# Shaping an antibody against SdhE

The target is SdhE from Alphaproteobacteria, an assembly factor that helps attach FAD to succinate dehydrogenase.

Target sequence: MEPAMTADDLDTRRRAIKIRAWRRGMREMDILIGGFVDARLDNLTAAEIADLERLLDVEDQKAFSWLCGTMAPEAGYDTPLFRQIKQFHSHSGPVNV

The binder is an antibody Fv, starting from these heavy chain (HC) and light chain (LC) sequences: VH: QVQLQESGPGLVKPSETLSLTCTVSGFSSNLNFDHWVRQAPGKGLEWLGVIFFNRKTFYNTPFTSRLTISVDTSKNQFSLKLSSVTAADTAVYYCARLDSTGLEHWGQGTLVTVSS VL: EIVLTQSPDFQSVTPKEKVTITCRASQSISSSLHWYQQKPDQSPKLLIKHASQSVSGIPSRFSGSGSGTDFTLTINSLEAEDAATYYCQQSYDYPYTFGQGTKLEIK

Structure prediction before any mutation:
């Protein structure tokens, strides 16, 4: 059972996440993760914040392969949070040019 | 498994628009990042720009006013238009796809010559 | 923009010898550095990704090392077919940039 988080603790973690999401080792990951974070971070639950922090610890090339679908995520990383990131970037229909 | 092929005119007149298409065949991932790279004769590689699976684009700074990259998913193609060309735009043009890590998938390249 | 400087520009090498090519970045790029081989009239071919990771179908004599600003491509026991131009490339930030290239010839 996780201890309850204070409002100050959660705000501190959100600020760190904003920095980490845009300072990846791949520009594409900056945009994929940073874009999601800019749009959704304030609405994430404490559990989703924890899952996001764990995902941010994964090497970029591995996380990128999971998001792109060329590799399945390792056990423990196929979370509702991870699926939200994939869905945020999903394109479900044809793109007209 | 993924294959890319450039197509388009090999000769373009100065001040006109260079237009190329890259046709993609074979399976790739759901999140694709499609790049154009060029190489002037005897010179190094120059990155031009990228288009994301969601059609967002990023261009190398010198090209921001002249370059358009677009995608046609129904034809599995992406395209490059470079306006107001000069002799300095003569190069071999490559399309490449990033769909996991590194630019692993490159077209064969097509020479475009800008000449009167 | 991140400048990549390769060394040497050109090297003439005897078969079976070890070859080292370096790439220095103008700022830290972590391990987001990739190596390509380009033979005349061919497209570039990815050799090493993310500084040191192998690529399927690439002979094991090719290896990479480094992080931050200093990176090395090593060809252990050079073969005749390795005559080519080699490029480093960074994917840390846009624009993607390439080193100026290292042309490798066989004596």
């Amino acid at each position: 059972m996780e201890p309850a988080m204070t409002a100050d603790d959660l705000d501190t973690r959100r600020r760190a996440i904003k920095i980490r999401a845009w300072r990846r080792g791949m520009r594409e990951m900056d945009i994929l993760i940073g874009g999601f974070v800019d749009a959704r971070l304030d609405n994430l639950t404490a559990a989703e914040i924890a899952d996001l922090e764990r995902l941010l610890d994964v090497e970029d090339q591995k996380a990128f392969s999971w998001l792109c679908g060329t590799m399945a995520p390792e056990a423990g990383y196929d979370t509702p949070l991870f699926r939200q990131i994939k869905q945020f970037h999903s394109h479900s229909g044809p793109v007209n040019v | 498994q993924v294959q890319l092929q450039e197509s388009g005119p090999g000769l373009v007149k100065p001040s006109e628009t260079l237009s190329l298409t890259c046709t993609v065949s074979g399976f790739s991932s759901n999140l694709n990042f499609d790049h154009w790279v060029r190489q002037a004769p005897g010179k190094g590689l120059e990155w031009l720009g990228v288009i994301f699976f969601n059609r967002k684009t990023f261009y190398n700074t010198p090209f921001t006013s002249r370059l358009t990259i677009s995608v046609d998913t129904s034809k599995n193609q992406f395209s490059l238009k470079l306006s107001s060309v000069t002799a300095a735009d003569t190069a071999v043009y490559y399309c490449a796809r990033l769909d996991s890590t590194g630019l692993e998938h490159w077209g064969q390249g097509t020479l475009v010559t800008v000449s009167s | 923009e991140i400048v990549l400087t390769q060394s040497p520009d050109f090297q003439s090498v005897t078969p079976k010898e070890k070859v080292t090519i370096t790439c220095r970045a103008s700022q830290s790029i972590s391990s987001s550095l990739h190596w390509y081989q380009q033979k005349p009239d061919q497209s570039p071919k990815l050799l090493i990704k993310h500084a040191s990771q192998s690529v399927s179908g690439i002979p094991s004599r090719f290896s990479g090392s480094g992080s931050g600003t200093d990176f090395t491509l090593t060809i252990n026991s050079l073969e005749a077919e390795d005559a080519a131009t080699y490029y480093c490339q960074q994917s840390y930030d846009y624009p993607y940039t390439f080193g100026q290239g290292t042309k490798l010839e066989i004596k």

Numbering runs sequentially along each chain and follows no antibody scheme. Binder residues carry HC or LC, and residues without a prefix belong to SdhE.

The site centres on two largely helical stretches. One runs from G25 to L32 and includes the charged pair R27 and E28. The other runs from E59 to T70, and H89 lies nearby.

All structures here are computed, and every verdict on binding is a prediction drawn from them, not a measurement. Each trial mutates the template, meaning the best design so far.

## The heavy loops and LC CDR2, from Q61 to T70

Problem 1. HC S100, in CDR3, rests against T70. Would you expect HC S100V to destabilise the complex?

Solution. Yes, the complex is predicted to be less stable, and the variant has no reliable placement on SdhE. Valine branches right beside the backbone, which may be awkward in this loop. The starting design remains the template.

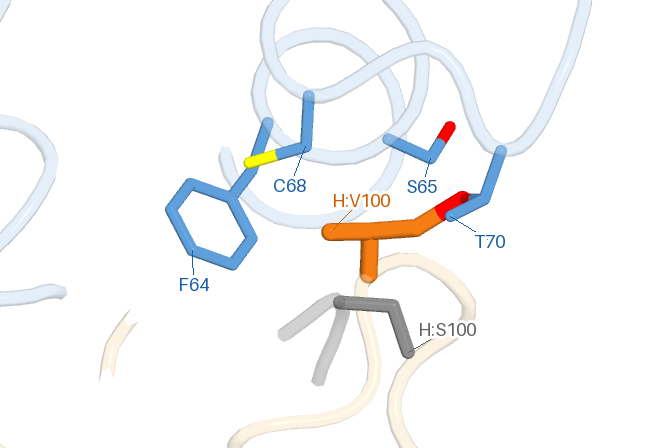
HC S100V beside F64, S65, C68 and T70, with the old side chain in gray, the new one in orange and target residues in blue. These views use one predicted model apiece and draw its polar contacts as dashes; the text counts only contacts that most of the models share.

Problem 2. HC L31 touches L67 and C68, while LC H50 lies against M26 and Q61 and hydrogen-bonds to the latter. Do HC L31T and LC H50N make the antibody bind better?

Solution. No, predicted binding stays about the same, so neither is kept. The threonine still reaches C68, the asparagine still touches Q61, and LC Y94 picks up I31. That gain may offset the contacts the smaller residues give up.

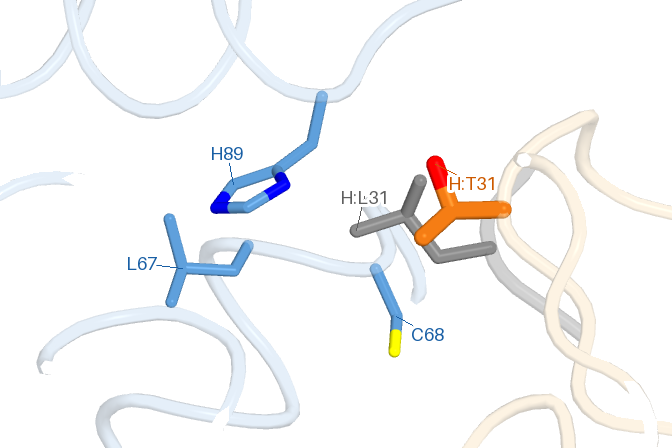
HC L31T with target residues L67, C68 and H89.

## LC CDR3 and its partners around R27 and E28

Problem 3. LC Q53 grazes Q61, and LC S91 makes a backbone-to-backbone hydrogen bond with R27. Does combining LC Q53N and LC S91W sacrifice binding strength?

Solution. Yes, predicted strength falls, and the template stands. No dependable binding arrangement emerges. A backbone bond needs a close approach, which tryptophan's bulk may obstruct, although the other mutation could contribute.

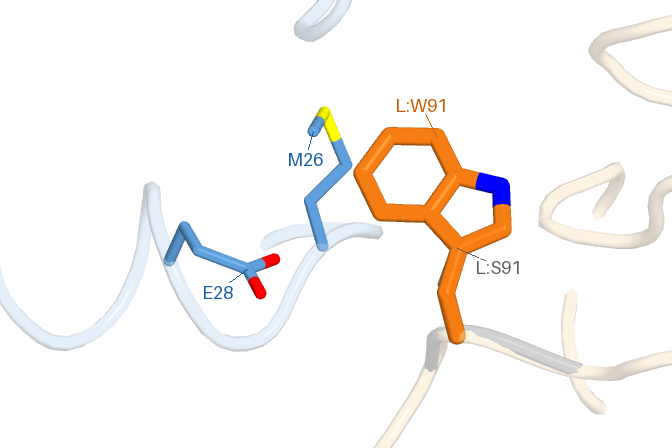
LC S91W overlaid on the template's pose, near M26 and E28.

Problem 4. HC L31 contacts L67 and C68, HC H35 skims E28, LC Q53 skims Q61, and LC Y96 hydrogen-bonds to E28. Is a variant with HC L31P, HC H35R, LC Q53Y and LC Y96L worth pursuing?

Solution. No, it is predicted to bind far worse, and its position on the target is uncertain. Leucine cannot replace tyrosine's hydrogen bond, proline may distort HC CDR1, and arginine may crowd the interface. With four mutations at once, the blame cannot be assigned.

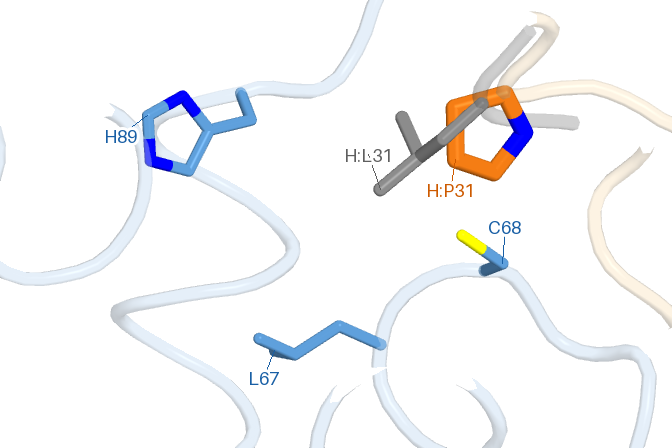
HC L31P overlaid on the template's pose, near L67, C68 and H89.

Problem 5. HC R55 has no lasting target contact, while LC D93 forms a salt bridge with R27. Would you expect HC R55Q with LC D93F to destabilise the complex?

Solution. Yes, modelled stability drops, so both are set aside. The new contacts are uncertain, but phenylalanine has no charge to pair with R27, making the lost salt bridge the likelier cause.

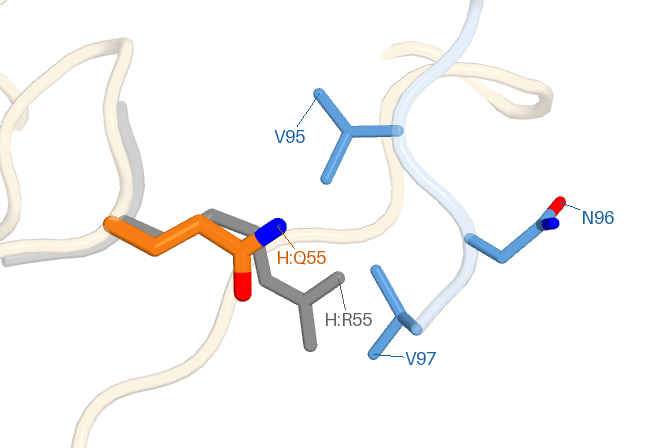
HC R55Q overlaid on the template's pose, near V95, N96 and V97.

Problem 6. HC T101 sits against Q61, and LC S91 bonds to the R27 backbone. Do HC T101S and LC S91G improve binding?

Solution. Yes, predicted binding goes up, and both enter the template. Glycine keeps the backbone bond, while the new serine only brushes M26 and Q61. Elsewhere, HC N30 settles against C68 with an added hydrogen bond to its backbone, and HC L31 reaches L32. Trimming one or both side chains may let the antibody seat more closely.

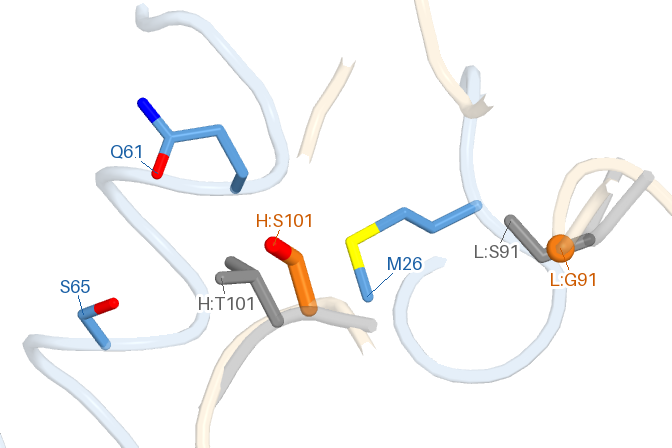
LC S91G and HC T101S with M26, Q61 and S65.

## The heavy loops around F64 and C68

Problem 7. In the new template, HC S29 grazes C68, and HC S100 lightly meets M26, F64 and S65. Does pairing HC S29D with HC S100Y sacrifice binding strength?

Solution. Yes, the predicted loss is large, and the pair is dropped. The variant finds no convincing fit. A charge near C68 or a large ring near F64 may be hard to accommodate, but this trial cannot separate them.

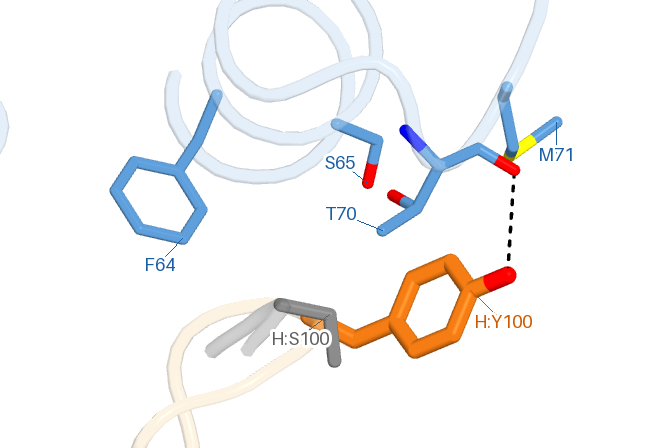
HC S100Y with F64, S65, T70 and M71.

Problem 8. HC F33 nestles against E28, L32 and F64, and LC H50 touches Q61. Is the HC F33Y and LC H50N variant worth pursuing?

Solution. No, it is expected to bind worse. The asparagine hydrogen-bonds to Q61 and HC S29 gains contact with C68, but the tyrosine loses L32, and HC N30 gives up its added C68 contacts. Since LC H50N is part of a neutral pair in trial 2, suspicion falls on the tyrosine's hydroxyl in a largely hydrophobic patch.

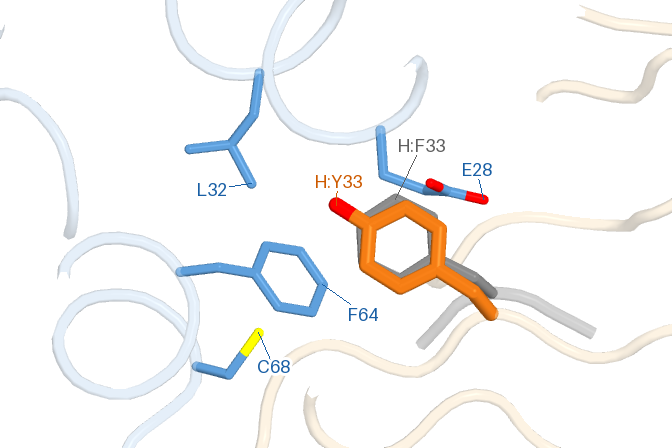
HC F33Y among E28, L32, F64 and C68.

Problem 9. HC S29 brushes C68, while HC L98 presses against E28 and F64. Would you expect HC S29V with HC L98S to destabilise the complex?

Solution. Yes, the complex is predicted to be far less stable, and the template is unchanged. No trustworthy arrangement results. Serine probably leaves a gap where leucine covers F64, though the valine may also hurt.

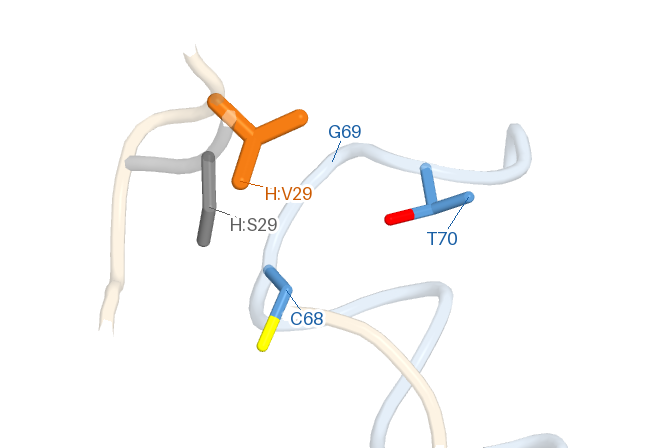
HC S29V beside C68, G69 and T70.

## The stretch from G25 to I31 and its surroundings

Problem 10. LC Y92 leans on G25 and shares a backbone hydrogen bond with R27. Does LC Y92S make the antibody bind better?

Solution. Yes, computed binding improves, and LC S92 joins the template. It makes only glancing contact with G25, M26, R27 and D30, so the contacts do not explain the gain. Perhaps the loop sits more comfortably without the ring.

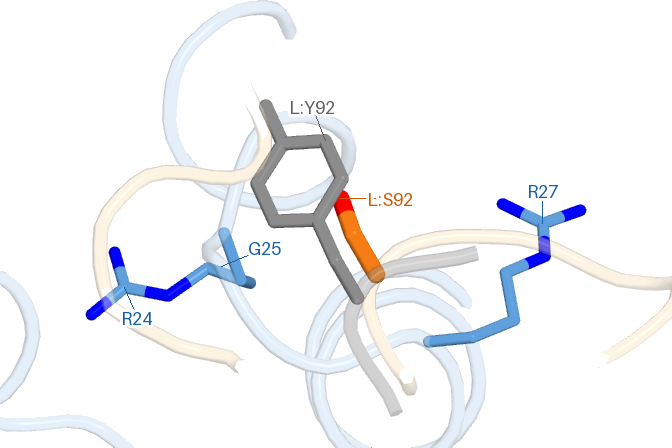
LC Y92S beside R24, G25 and R27.

Problem 11. HC F58 covers I31, and LC D93 pairs with the charge of R27. Do HC F58M and LC D93N sacrifice binding strength?

Solution. Yes, predicted strength falls steeply, and neither is kept. The variant cannot be placed with confidence. Asparagine has aspartate's shape without its charge, which again points to the salt bridge, although losing the ring against I31 may matter too.

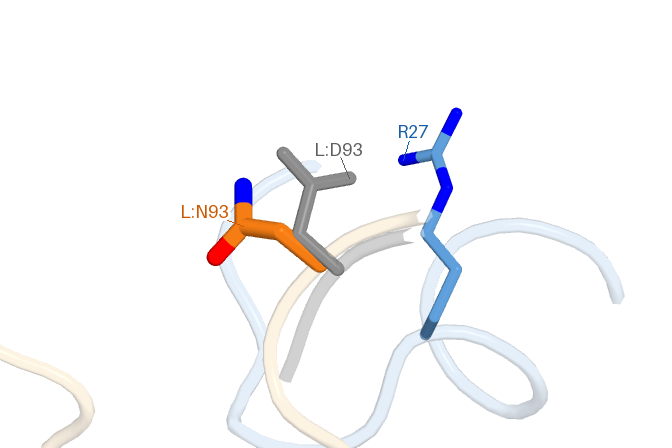
LC D93N overlaid on the template's pose, next to R27.

Problem 12. HC R55 now skims P94 and V97, and HC S100 skims M26, Q61, F64 and S65. Is HC R55F with HC S100N worth pursuing?

Solution. Not for binding, which is predicted to be about unchanged, so the template stays. The asparagine hydrogen-bonds to S65, the phenylalanine finds no steady partner, and HC L31 loses L67. A new hydrogen bond may do little more than replace one with water.

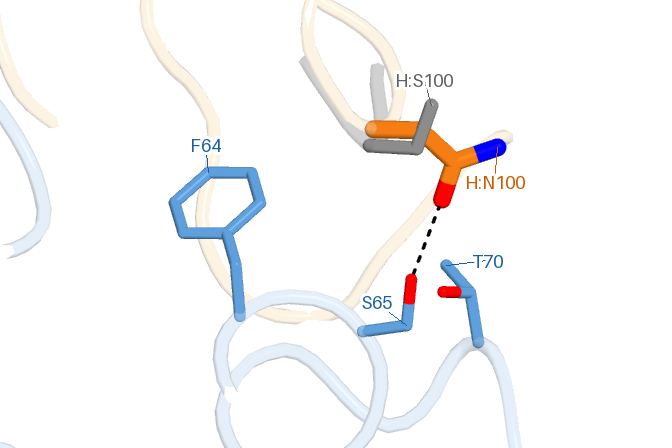
HC S100N with F64, S65 and T70.

Problem 13. LC G91 bonds to the R27 backbone, and LC Y96 hydrogen-bonds to E28. Would you expect LC G91L with LC Y96R to destabilise the complex?

Solution. Yes, modelled stability drops greatly, and the pair is discarded. Yet the backbone bond survives, arginine forms a salt bridge with E28, and HC S100 gains contacts with C68 and T70, including a hydrogen bond to T70. These contacts do not account for the loss. Crowding by leucine or the cost of burying arginine might.

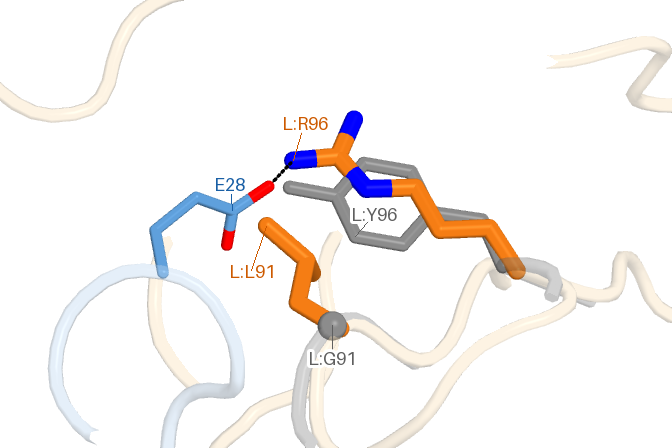
LC G91L and LC Y96R with E28.

Problem 14. HC F52, in CDR2, lies against I31. Does HC F52T make the antibody bind better?

Solution. No, it is predicted to bind far worse, so HC F52 stays. Threonine makes no lasting target contact, and new contacts from HC L31 to H89 and LC Y94 to I31 do not compensate. Because this mutation comes alone, it strongly suggests that hydrophobic I31 needs the reach and surface of the ring.

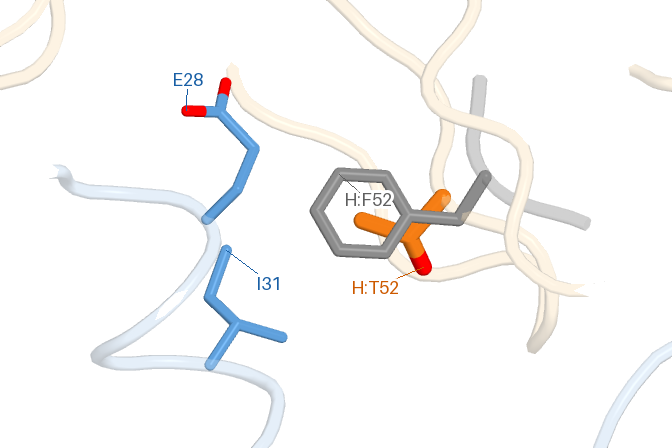
HC F52T near E28 and I31.

Problem 15. HC F33 contacts E28, L32 and F64, LC Q53 touches Q61, and LC G91 bonds to the R27 backbone. LC Y94 lies across R27 and E28, hydrogen-bonding to E28. Does combining HC F33Y, LC Q53G, LC G91D and LC Y94D sacrifice binding strength?

Solution. Yes, a great deal of predicted strength is lost, and all four are dropped. The binding geometry is unresolved. Two new carboxylates near E28 plausibly repel it, though no single mutation is isolated.

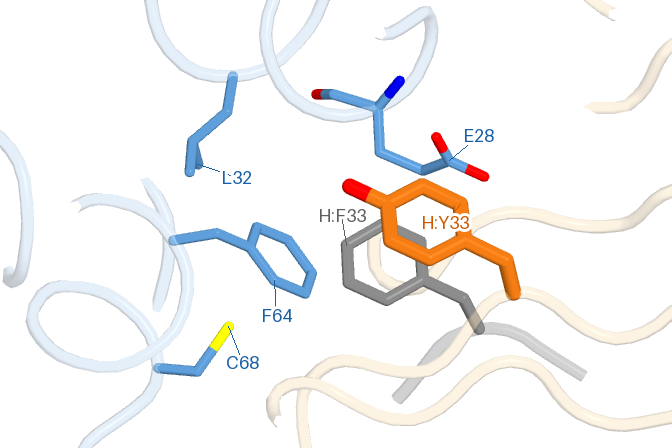
HC F33Y with E28, L32, F64 and C68.

## HC CDR3 and its neighbouring loops

Problem 16. HC S29 now hydrogen-bonds to the C68 backbone, and HC D99 just reaches T70. Is HC S29G with HC D99G worth pursuing?

Solution. Yes, it is predicted to bind better and becomes the template. HC G29 brushes C68, T70 and N96, HC G99 brushes F64, and HC T73 gains contact with V95. Glycine may let the loops relax against the target, or removing the charge may help, enough to outweigh the lost hydrogen bond.

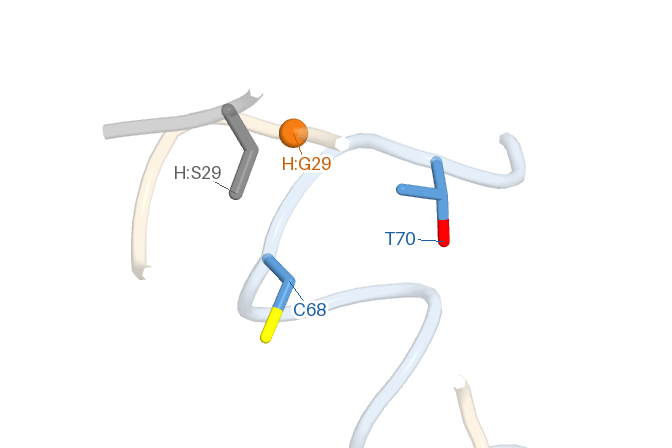
HC S29G beside C68 and T70.

Problem 17. HC R97 grazes V97, and HC S100 lightly meets M26, Q61, F64 and S65. Would you expect HC R97K with HC S100G to destabilise the complex?

Solution. Yes, computed stability falls sharply, and the template holds. Lysine has no steady target contact, and glycine keeps the same faint ones. HC L31 trades L67 for L32, HC S101 gains M26, and HC T73 loses V95. These shifts explain little. Arginine may support the loop's base, or another glycine may leave the loop too flexible.

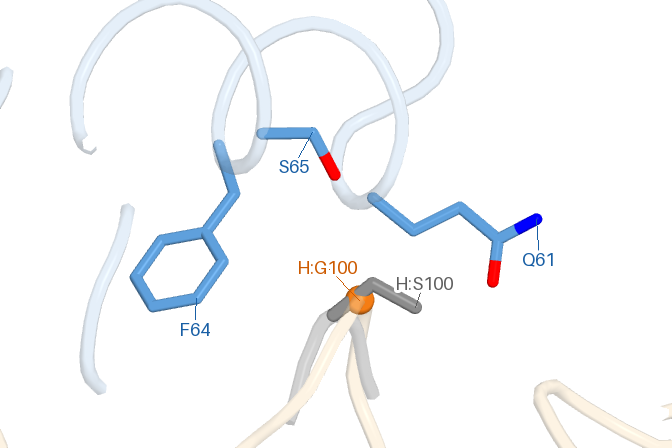
HC S100G with Q61, F64 and S65.

Problem 18. HC F53 rests on L32, H89 and H91, and HC S100 skims M26, Q61, F64 and S65. HC G102 and LC V55 have no steady target contact. Do HC F53S, HC S100L, HC G102A and LC V55L improve binding?

Solution. Yes, predicted binding goes up, and all four are kept. HC L100 lies against S65, HC S53 only grazes H91, and the other two still lack steady target contacts. HC L31 swaps L67 for L32 and gains a backbone hydrogen bond with C68, HC F33 reaches C68, and HC T73 loses V95. Leucine branches farther from the backbone than valine and may fit better at HC position 100, but the credit belongs to the set.

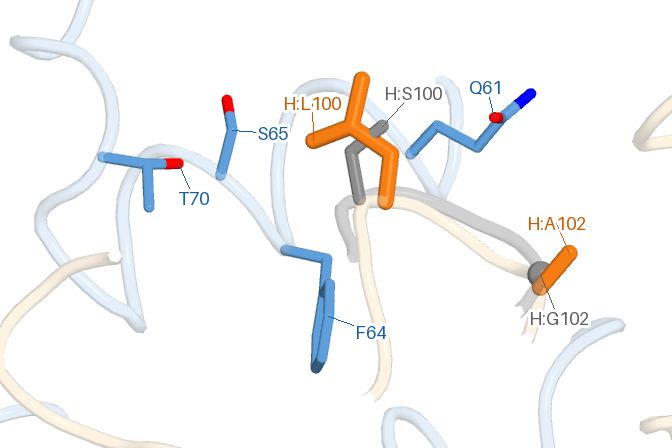
HC S100L and HC G102A with Q61, F64, S65 and T70.

## The whole interface

The design from trial 18 is the best overall, with a confidently modelled interface and far better predicted binding than the start. It carries HC S29G, HC F53S, HC D99G, HC S100L, HC T101S and HC G102A, together with LC V55L, LC S91G and LC Y92S.

Final sequences: VH: QVQLQESGPGLVKPSETLSLTCTVSGFSGNLNFDHWVRQAPGKGLEWLGVIFSNRKTFYNTPFTSRLTISVDTSKNQFSLKLSSVTAADTAVYYCARLGLSALEHWGQGTLVTVSS VL: EIVLTQSPDFQSVTPKEKVTITCRASQSISSSLHWYQQKPDQSPKLLIKHASQSLSGIPSRFSGSGSGTDFTLTINSLEAEDAATYYCQQGSDYPYTFGQGTKLEIK

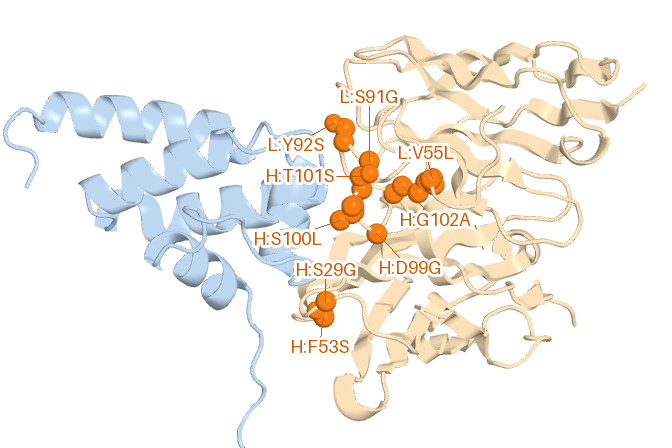
The final complex, with SdhE in pale blue, the antibody in pale orange and side chains that differ from the start as orange spheres.

At R27 and E28, the predictions favor an acidic LC D93 for the salt bridge and tyrosines at LC Y94 and LC Y96 for hydrogen bonds. Beside them, they favor small residues, LC G91 and LC S92. Other polar side chains meet the flanks: LC S32 bonds to the G25 backbone, HC N54 bonds to the H89 backbone, and HC S101, LC H50 and LC Q53 surround Q61.

On the hydrophobic surface, they favor aromatic HC F52 and HC F58 against I31, with the clearest evidence for HC F52, and nonpolar HC F33 and HC L98 against F64. HC N30 and HC L31 hold the C68 backbone, while HC L100 covers S65.

The predictions discourage removing the charge of LC D93, putting bulk at LC position 91, adding acids near E28, shrinking HC F52 or HC L98, adding a hydroxyl to HC F33, and placing valine at HC position 100. Apart from the HC F52 and valine results, these cautions rest on combined mutations and are less certain.